Lecture notes: fitting a two-helix minibinder to a DUF2249 domain

The target was a DUF2249 domain-containing protein from Mesorhizobium. The binder covered a mostly helical surface with two contrasting characters. One target helix offered the acids D15 and D23, with S16, L19 and S20 among them. Another offered the bases R41, R44, K45 and R47, then turned greasy at A48, F49 and F50, with A51 in the loop beyond.

Target sequence: MMVYDVRRLASANKDSAILSMFDGLHTGEAVQVVCDFDPSRLERKFRAFFAEGYEWTCLRSGPPDWHIEIGKISTLPECGCK

The binder was a 63-residue minibinder whose two helices both faced this surface.

Starting binder sequence: HISPATFRRLEAQFERRLRELRRQLRAAAGAPEARRRSILDQIDALEESMSETLAVYVAQQNQ

Modelled complex:
Amino acid sequence: MMVYDVRRLASANKDSAILSMFDGLHTGEAVQVVCDFDPSRLERKFRAFFAEGYEWTCLRSGPPDWHIEIGKISTLPECGCK
Amino acid sequence: HISPATFRRLEAQFERRLRELRRQLRAAAGAPEARRRSILDQIDALEESMSETLAVYVAQQNQ
């Protein structure tokens, strides 16, 4: 599993970098993100953008560092809508 | 760094989600305040996130 450490990025870029990484994931892939801020606000953004198309697991709770696993899951409908 | 392709996909996702949330809000006209507030909070988070993403993308054009 890939590790994406955003601690050295400029603060203004941290959220967008994580969103861009997530966009590049294939369904079923996950990345461990290492950050130096409380990521709960970021999860609100994930829920708003992606609804139920992601998984979020806290691996280590800070401070000083948080480790979270963000996975991309399928949102394909199971009815005849596809 | 946000690629142009990634930005386009995020923008498309933003538009789809905003339309869906606005539809839900209209359908919730007679619903309890907690339901309507939840939908409004999601719209706020979505707009905030897209605004931040745009700011980053525009800043990249100046480098």

In the starting model, the binder's helix 1 placed T6 and R9 near the target's D23, and Q13 and R17 near F49. Its helix 2 placed L46, S49 and M50 around F49, and E52 beside K45. Each trial below was compared with the incumbent, the best design so far. All structures and binding outcomes here were computed from predicted interfaces; nothing was measured.

Trial 1. For this binder, L46I was predicted to hinder binding, and by a large margin, so the incumbent stood. L46 sat in helix 2, packed against the target's A48 and F49. The model of the variant was too uncertain to show where I46 went. Isoleucine is as greasy as leucine but branches closer to the backbone, so the likely problem was shape rather than polarity.

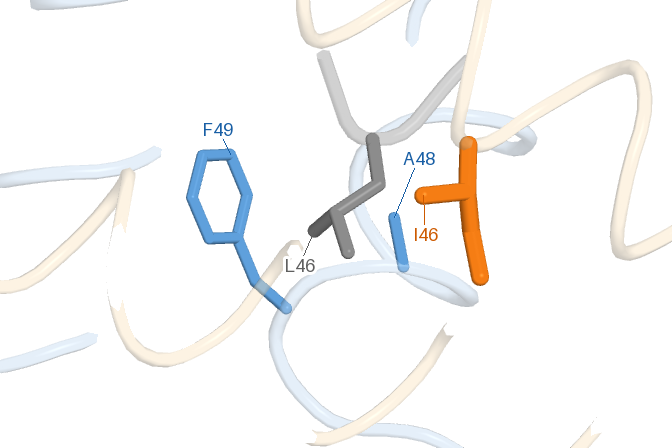
Close-up of L46I, with the old side chain in gray, the new one in orange and the target's A48 and F49 in blue. The close-ups each come from a single predicted structure, whose polar contacts are dashed; the description keeps to bonds found in a majority of the models.

Trial 2. Binding of this binder to the target, given D41N+L46I+S49A+E52L, was computed to drop sharply, and the incumbent stood. All four edits lay in helix 2. In the incumbent, D41 made only slight contact with the target's R44, L46 packed against A48 and F49, S49 lay against K45 and F49, and E52 formed a salt bridge with K45 while sitting close to the like-charged D15. L52 could not form that salt bridge, which may have contributed. L46I had already scored far worse alone; the shares of the other three could not be separated.

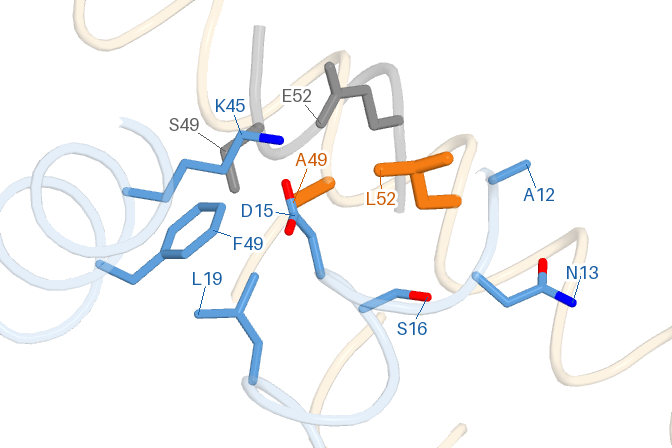
Close-up of E52L and S49A, with the target's A12, N13, D15, S16, L19, K45 and F49.

Trial 3. The R9Y variant was a drop, predicted to bind the target far worse, and the incumbent stood. R9, in helix 1, packed against the target's D23 and formed a salt bridge with it. Tyrosine is neutral at ordinary pH, so the probable cost was the loss of a positive charge facing an acid. The variant's own placement was not modelled reliably.

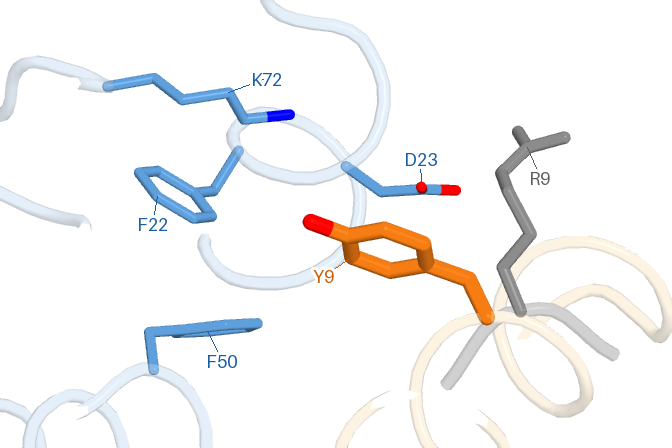
Close-up of R9Y, with the target's F22, D23, F50 and K72.

Trial 4. Flag on L10M: a possible affinity gain, with the variant predicted to bind better. It became the new incumbent, and M10 was carried forward. L10, in helix 1, had only grazed the target's F49 and F50. M10 packed against L19, S20, D23 and F49. Some neighboring contacts were given up: I2 left S16, T6 lost its hydrogen bond to D23, and R9 no longer packed against D23, though its salt bridge remained. A plausible reading is that the long, flexible methionine covered more of the surface than leucine could.

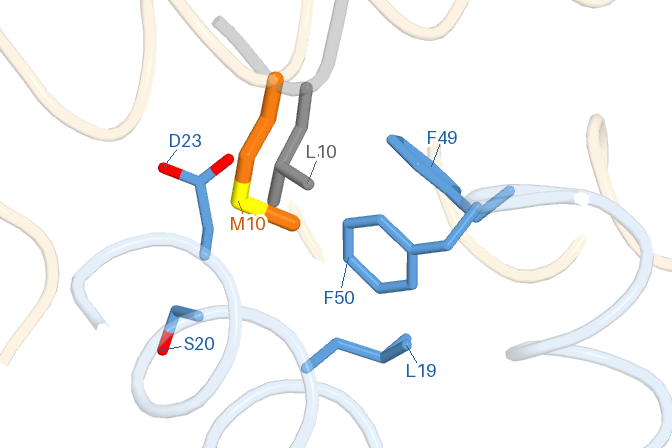
Close-up of L10M, with the target's L19, S20, D23, F49 and F50.

Trial 5. With D41E, the binder was expected to bind about as tightly as before, so the edit was not carried forward. D41, in helix 2, had only a marginal contact with the target's R44. E41 held no lasting contact, and nearby A45 stopped packing against R44. The charge was unchanged and there was little contact to lose, which fits the flat result.

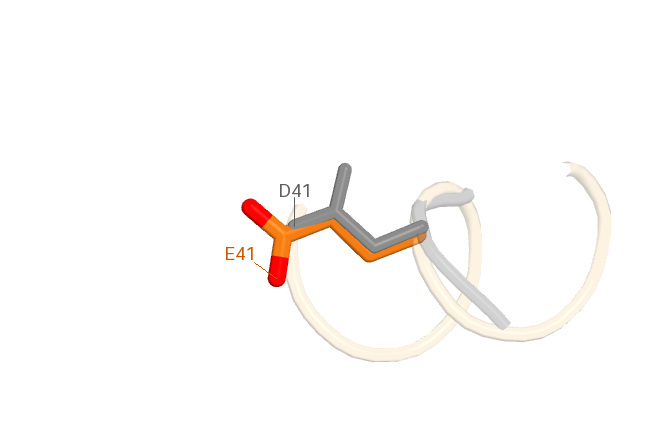
Close-up of D41E, where no target residue is close enough to be drawn.

Trial 6. Once S49D was made, the interaction with the target was predicted to be badly undermined, and the incumbent stood. S49, in helix 2, lay against the target's K45 and F49. An acid might have been expected to suit K45, yet the prediction went strongly the other way. One possibility is that a charged group was poorly placed beside the greasy ring of F49, but the variant's pose was too uncertain to test this.

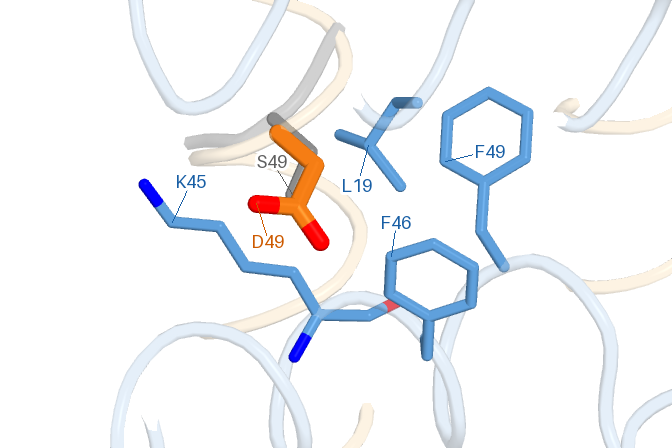
Close-up of S49D, the variant laid onto the earlier design's pose, with the target's L19, K45, F46 and F49.

Trial 7. For this binder, Q13Y was predicted to hinder binding, again by a large margin, and the incumbent stood. Q13, in helix 1, packed against the target's F49, and its side chain hydrogen-bonded to the backbone of that same residue. Tyrosine is aromatic and can also hydrogen-bond, so its greater bulk is the likelier difficulty. No dependable pose was available to confirm it.

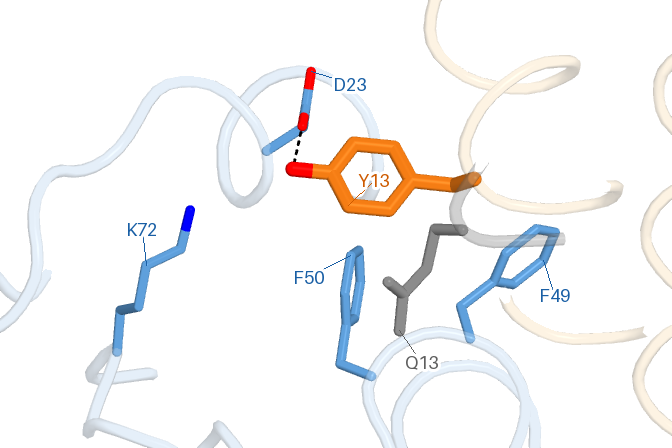
Close-up of Q13Y, with the target's D23, F49, F50 and K72.

Trial 8. Binding of this binder to the target, given E52W, was computed to drop steeply, and the incumbent stood. E52, in helix 2, was in a mixed setting: a salt bridge with the target's K45, but also an uncomfortable closeness to the acid D15. Tryptophan removed both the attraction and the repulsion. The large predicted loss suggests that the salt bridge mattered more, although the bulk of the new ring may also have counted.

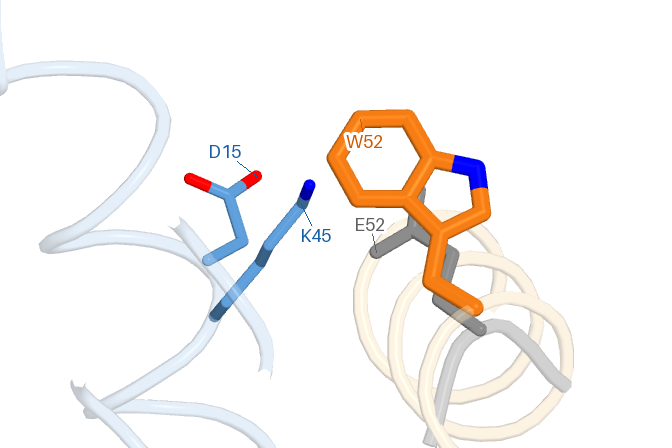
Close-up of E52W, with the target's D15 and K45.

Trial 9. The Q42E variant was a drop, predicted to bind the target far worse, and the incumbent stood. Q42, in helix 2, had made only light contact with the target's R47 and A48; E42 made no lasting contact, despite the bases nearby. The whole pose shifted. The H1 backbone gained a hydrogen bond to S20, I2 packed against S16, and T6 hydrogen-bonded to D23. In exchange, M10 left S20, while Q13 and R17 lost their side-chain hydrogen bonds to the backbones of F49 and A48. The losses near F49 may have outweighed the gains.

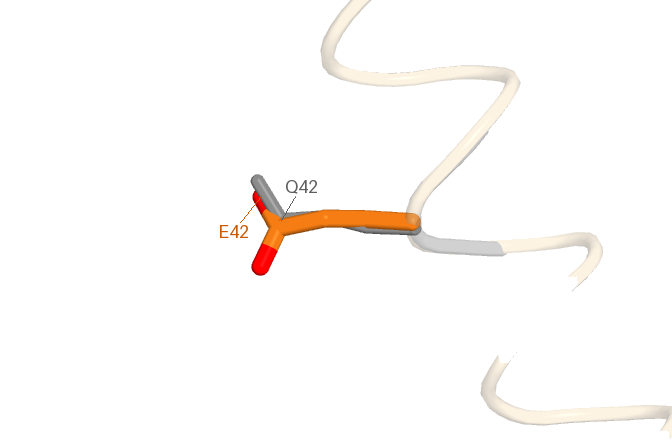
Close-up of Q42E, the old binder laid onto the new pose, where no target residue is close enough to be drawn.

Trial 10. Flag on Q42D: a possible affinity gain, with the variant predicted to bind better. It became the new incumbent, carrying D42 alongside M10. D42 formed salt bridges with the target's R44 and R47. Elsewhere, F14 now packed against F49 and A45 against K45, while S49 lost its contact with F49. Aspartate and glutamate carry the same charge, so charge alone cannot explain why this edit and Q42E parted ways; the shorter side chain apparently fitted better here.

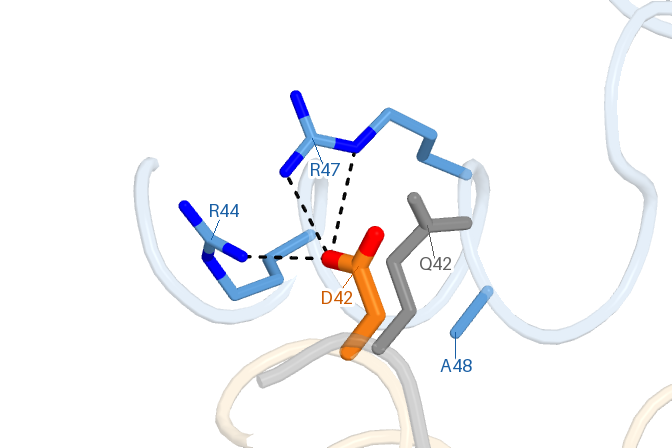
Close-up of Q42D, with the target's R44, R47 and A48.

Trial 11. With M10L+Q13N+F14Y+D42Q, the binder was expected to bind far less tightly, and the incumbent stood. Two of the edits reversed earlier gains. L10 kept F49 and touched F50 but gave up the target's L19, S20 and D23, and Q42 lost the salt bridges with R44 and R47. N13 still packed against F49 without the hydrogen bond to its backbone, and Y14 still packed against F49. R17 also left F49, I2 left S20 and A45 left K45, while T6 regained its bond to D23 and S49 its contact with F49. Losing the charge at 42 probably hurt, but the edits' shares could not be divided.

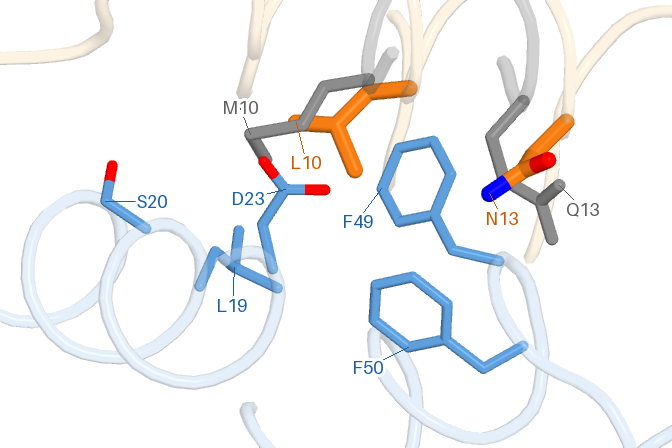
Close-up of M10L and Q13N, with the target's L19, S20, D23, F49 and F50.

Trial 12. Once R9D+M10R+D42M+S49A was made, the interaction with the target was predicted to be severely undermined, and the incumbent stood. In the incumbent, R9 formed a salt bridge with the target's D23, M10 packed against L19, S20, D23 and F49, D42 paired with R44 and R47, and S49 lay against K45. R9D would set an acid facing an acid, and D42M would remove a charge that the arginines had matched; both are likely contributors. No single edit could be blamed, and the variant's pose was unreliable.

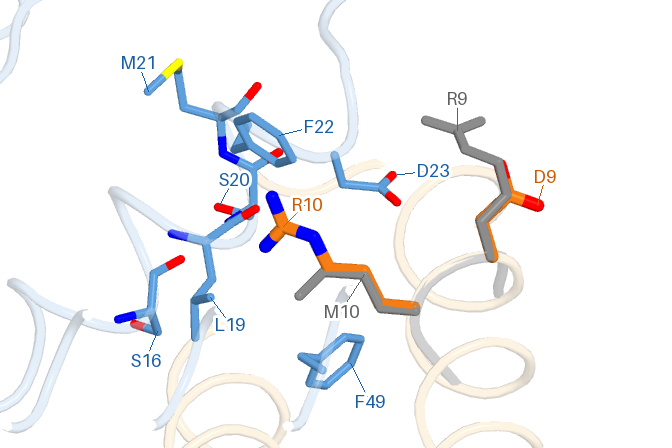
Close-up of M10R and R9D, the variant laid onto the earlier design's pose, with the target's S16, L19, S20, M21, F22, D23 and F49.

Trial 13. For this binder, R17L+D41S+S49A+T53S was predicted to hinder binding greatly, and the incumbent stood. R17, in helix 1, had the most to lose: its side chain hydrogen-bonded to the backbones of the target's R47 and A48 and packed against F49 and A51. Leucine cannot make such hydrogen bonds. In helix 2, D41 packed against R44, S49 against K45, and T53 only brushed S16. The loss at R17 is a reasonable suspect, but this trial did not isolate it.

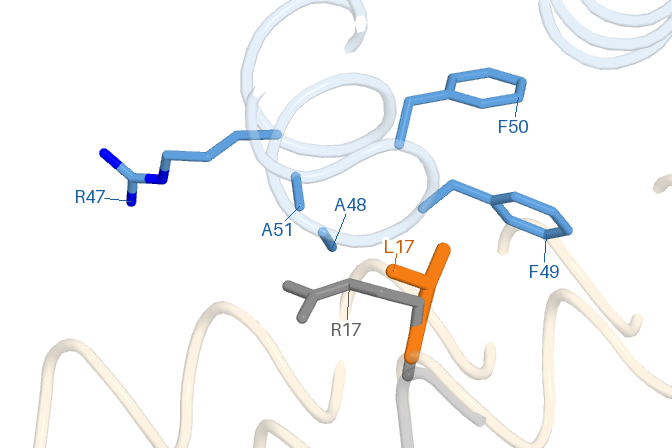
Close-up of R17L, the variant laid onto the earlier design's pose, with the target's R47, A48, F49, F50 and A51.

Trial 14. Binding of this binder to the target, given R17D, was computed to drop by a large amount, and the incumbent stood. Here position 17 was changed alone. Aspartate is shorter than arginine and carries the opposite charge, so it probably could not replace the hydrogen bonds to the backbones of R47 and A48 or the packing against F49 and A51. The new side chain's position was not predicted with confidence.

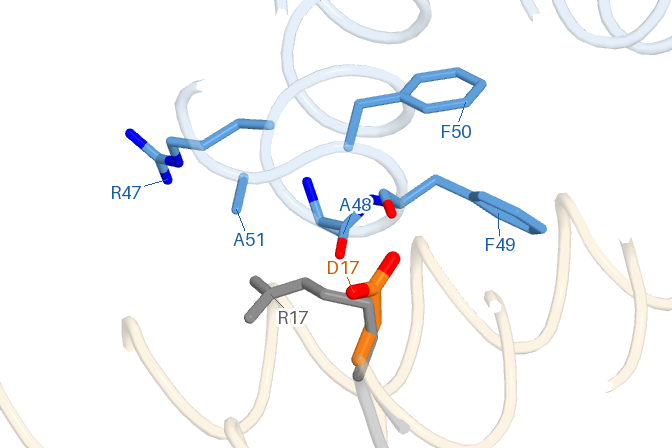
Close-up of R17D, the variant laid onto the earlier design's pose, with the target's R47, A48, F49, F50 and A51.

Trial 15. The E11R+A29R+E47Q+T53I variant was a keeper, predicted to bind the target better. It became the new incumbent, with all four edits carried forward. Positions 11, 29 and 47 had no lasting contact with the target before or after. T53, in helix 2, had only brushed S16, whereas I53 packed against both S16 and F49. Added greasy contact at 53 is the most visible explanation, but the trial did not separate it from the other three edits.

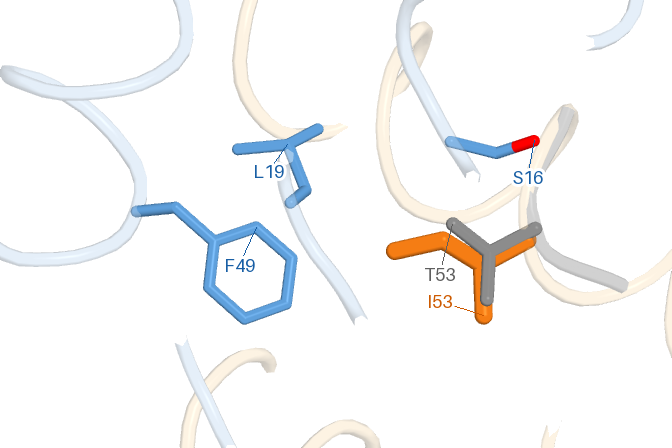
Close-up of T53I, with the target's S16, L19 and F49.

Trial 16. Flag on Q13R+D42E+D44E+L46A: a possible affinity loss, with the variant predicted to bind worse, so the incumbent stood. R13 packed against the target's F49 and F50 but lost the hydrogen bond to F49's backbone. E42 kept R47 but not R44, E44 lost a faint contact with R41, and A46 kept only a trace of contact with A48. The pose shifted too: H1, I2 and T6 gained contacts with S20, S16 and D23, while I2 left S20 and M10 left S20 and D23. The smaller, less greasy alanine probably cost some packing, though the edits remained entangled.

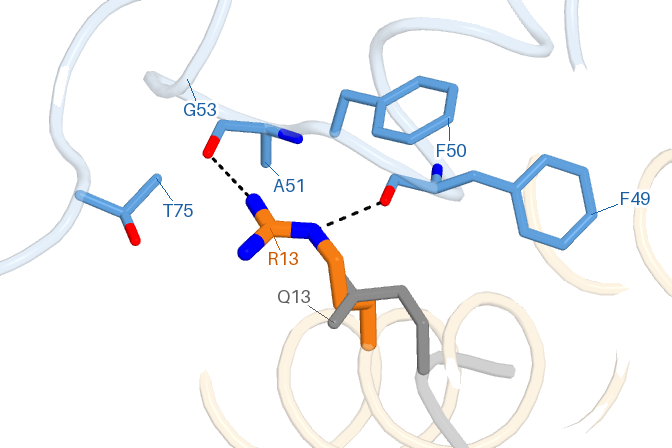
Close-up of Q13R, with the target's F49, F50, A51, G53 and T75.

The best design overall was therefore the one from trial 15, predicted to bind far better than the start. It combined L10M, Q42D, E11R, A29R, E47Q and T53I.

Final binder sequence: HISPATFRRMRAQFERRLRELRRQLRAARGAPEARRRSILDDIDALQESMSEILAVYVAQQNQ

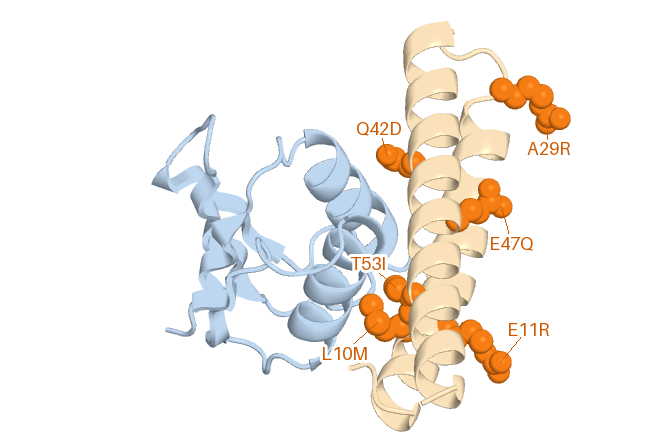
The whole final complex, with the target in pale blue, the binder in pale orange and the side chains that differ from the start as orange spheres.

What this target wants from a binder, as far as the predictions go, is a greasy grip on F49 framed by well-placed charges. Around F49, they favor leucine at 46, methionine at 10 and glutamine at 13, whose side chain also reaches F49's backbone. Isoleucine at 46 and tyrosine at 13 each scored far worse alone; alanine at 46, and asparagine or arginine at 13, appeared only in losing combinations. Isoleucine at 53 looks promising but was never tested alone.

For the charges, the predictions favor arginine at 9 facing the target's D23, arginine at 17 reaching the backbones of R47 and A48, and glutamate at 52 facing K45. Position 42 wants an acid of the right length: aspartate improved on glutamine, while glutamate fell well below it. Position 41 tolerated glutamate in place of aspartate. S38 and E48 also made polar contacts with the target's basic helix in the final model, but neither was varied, so their importance is untested.

The predictions advise against giving up the charges at 9, 17 or 52, placing an acid at 49, or assuming that similar residues are interchangeable. Alanine at 49 remains unresolved, since it appeared only among other edits.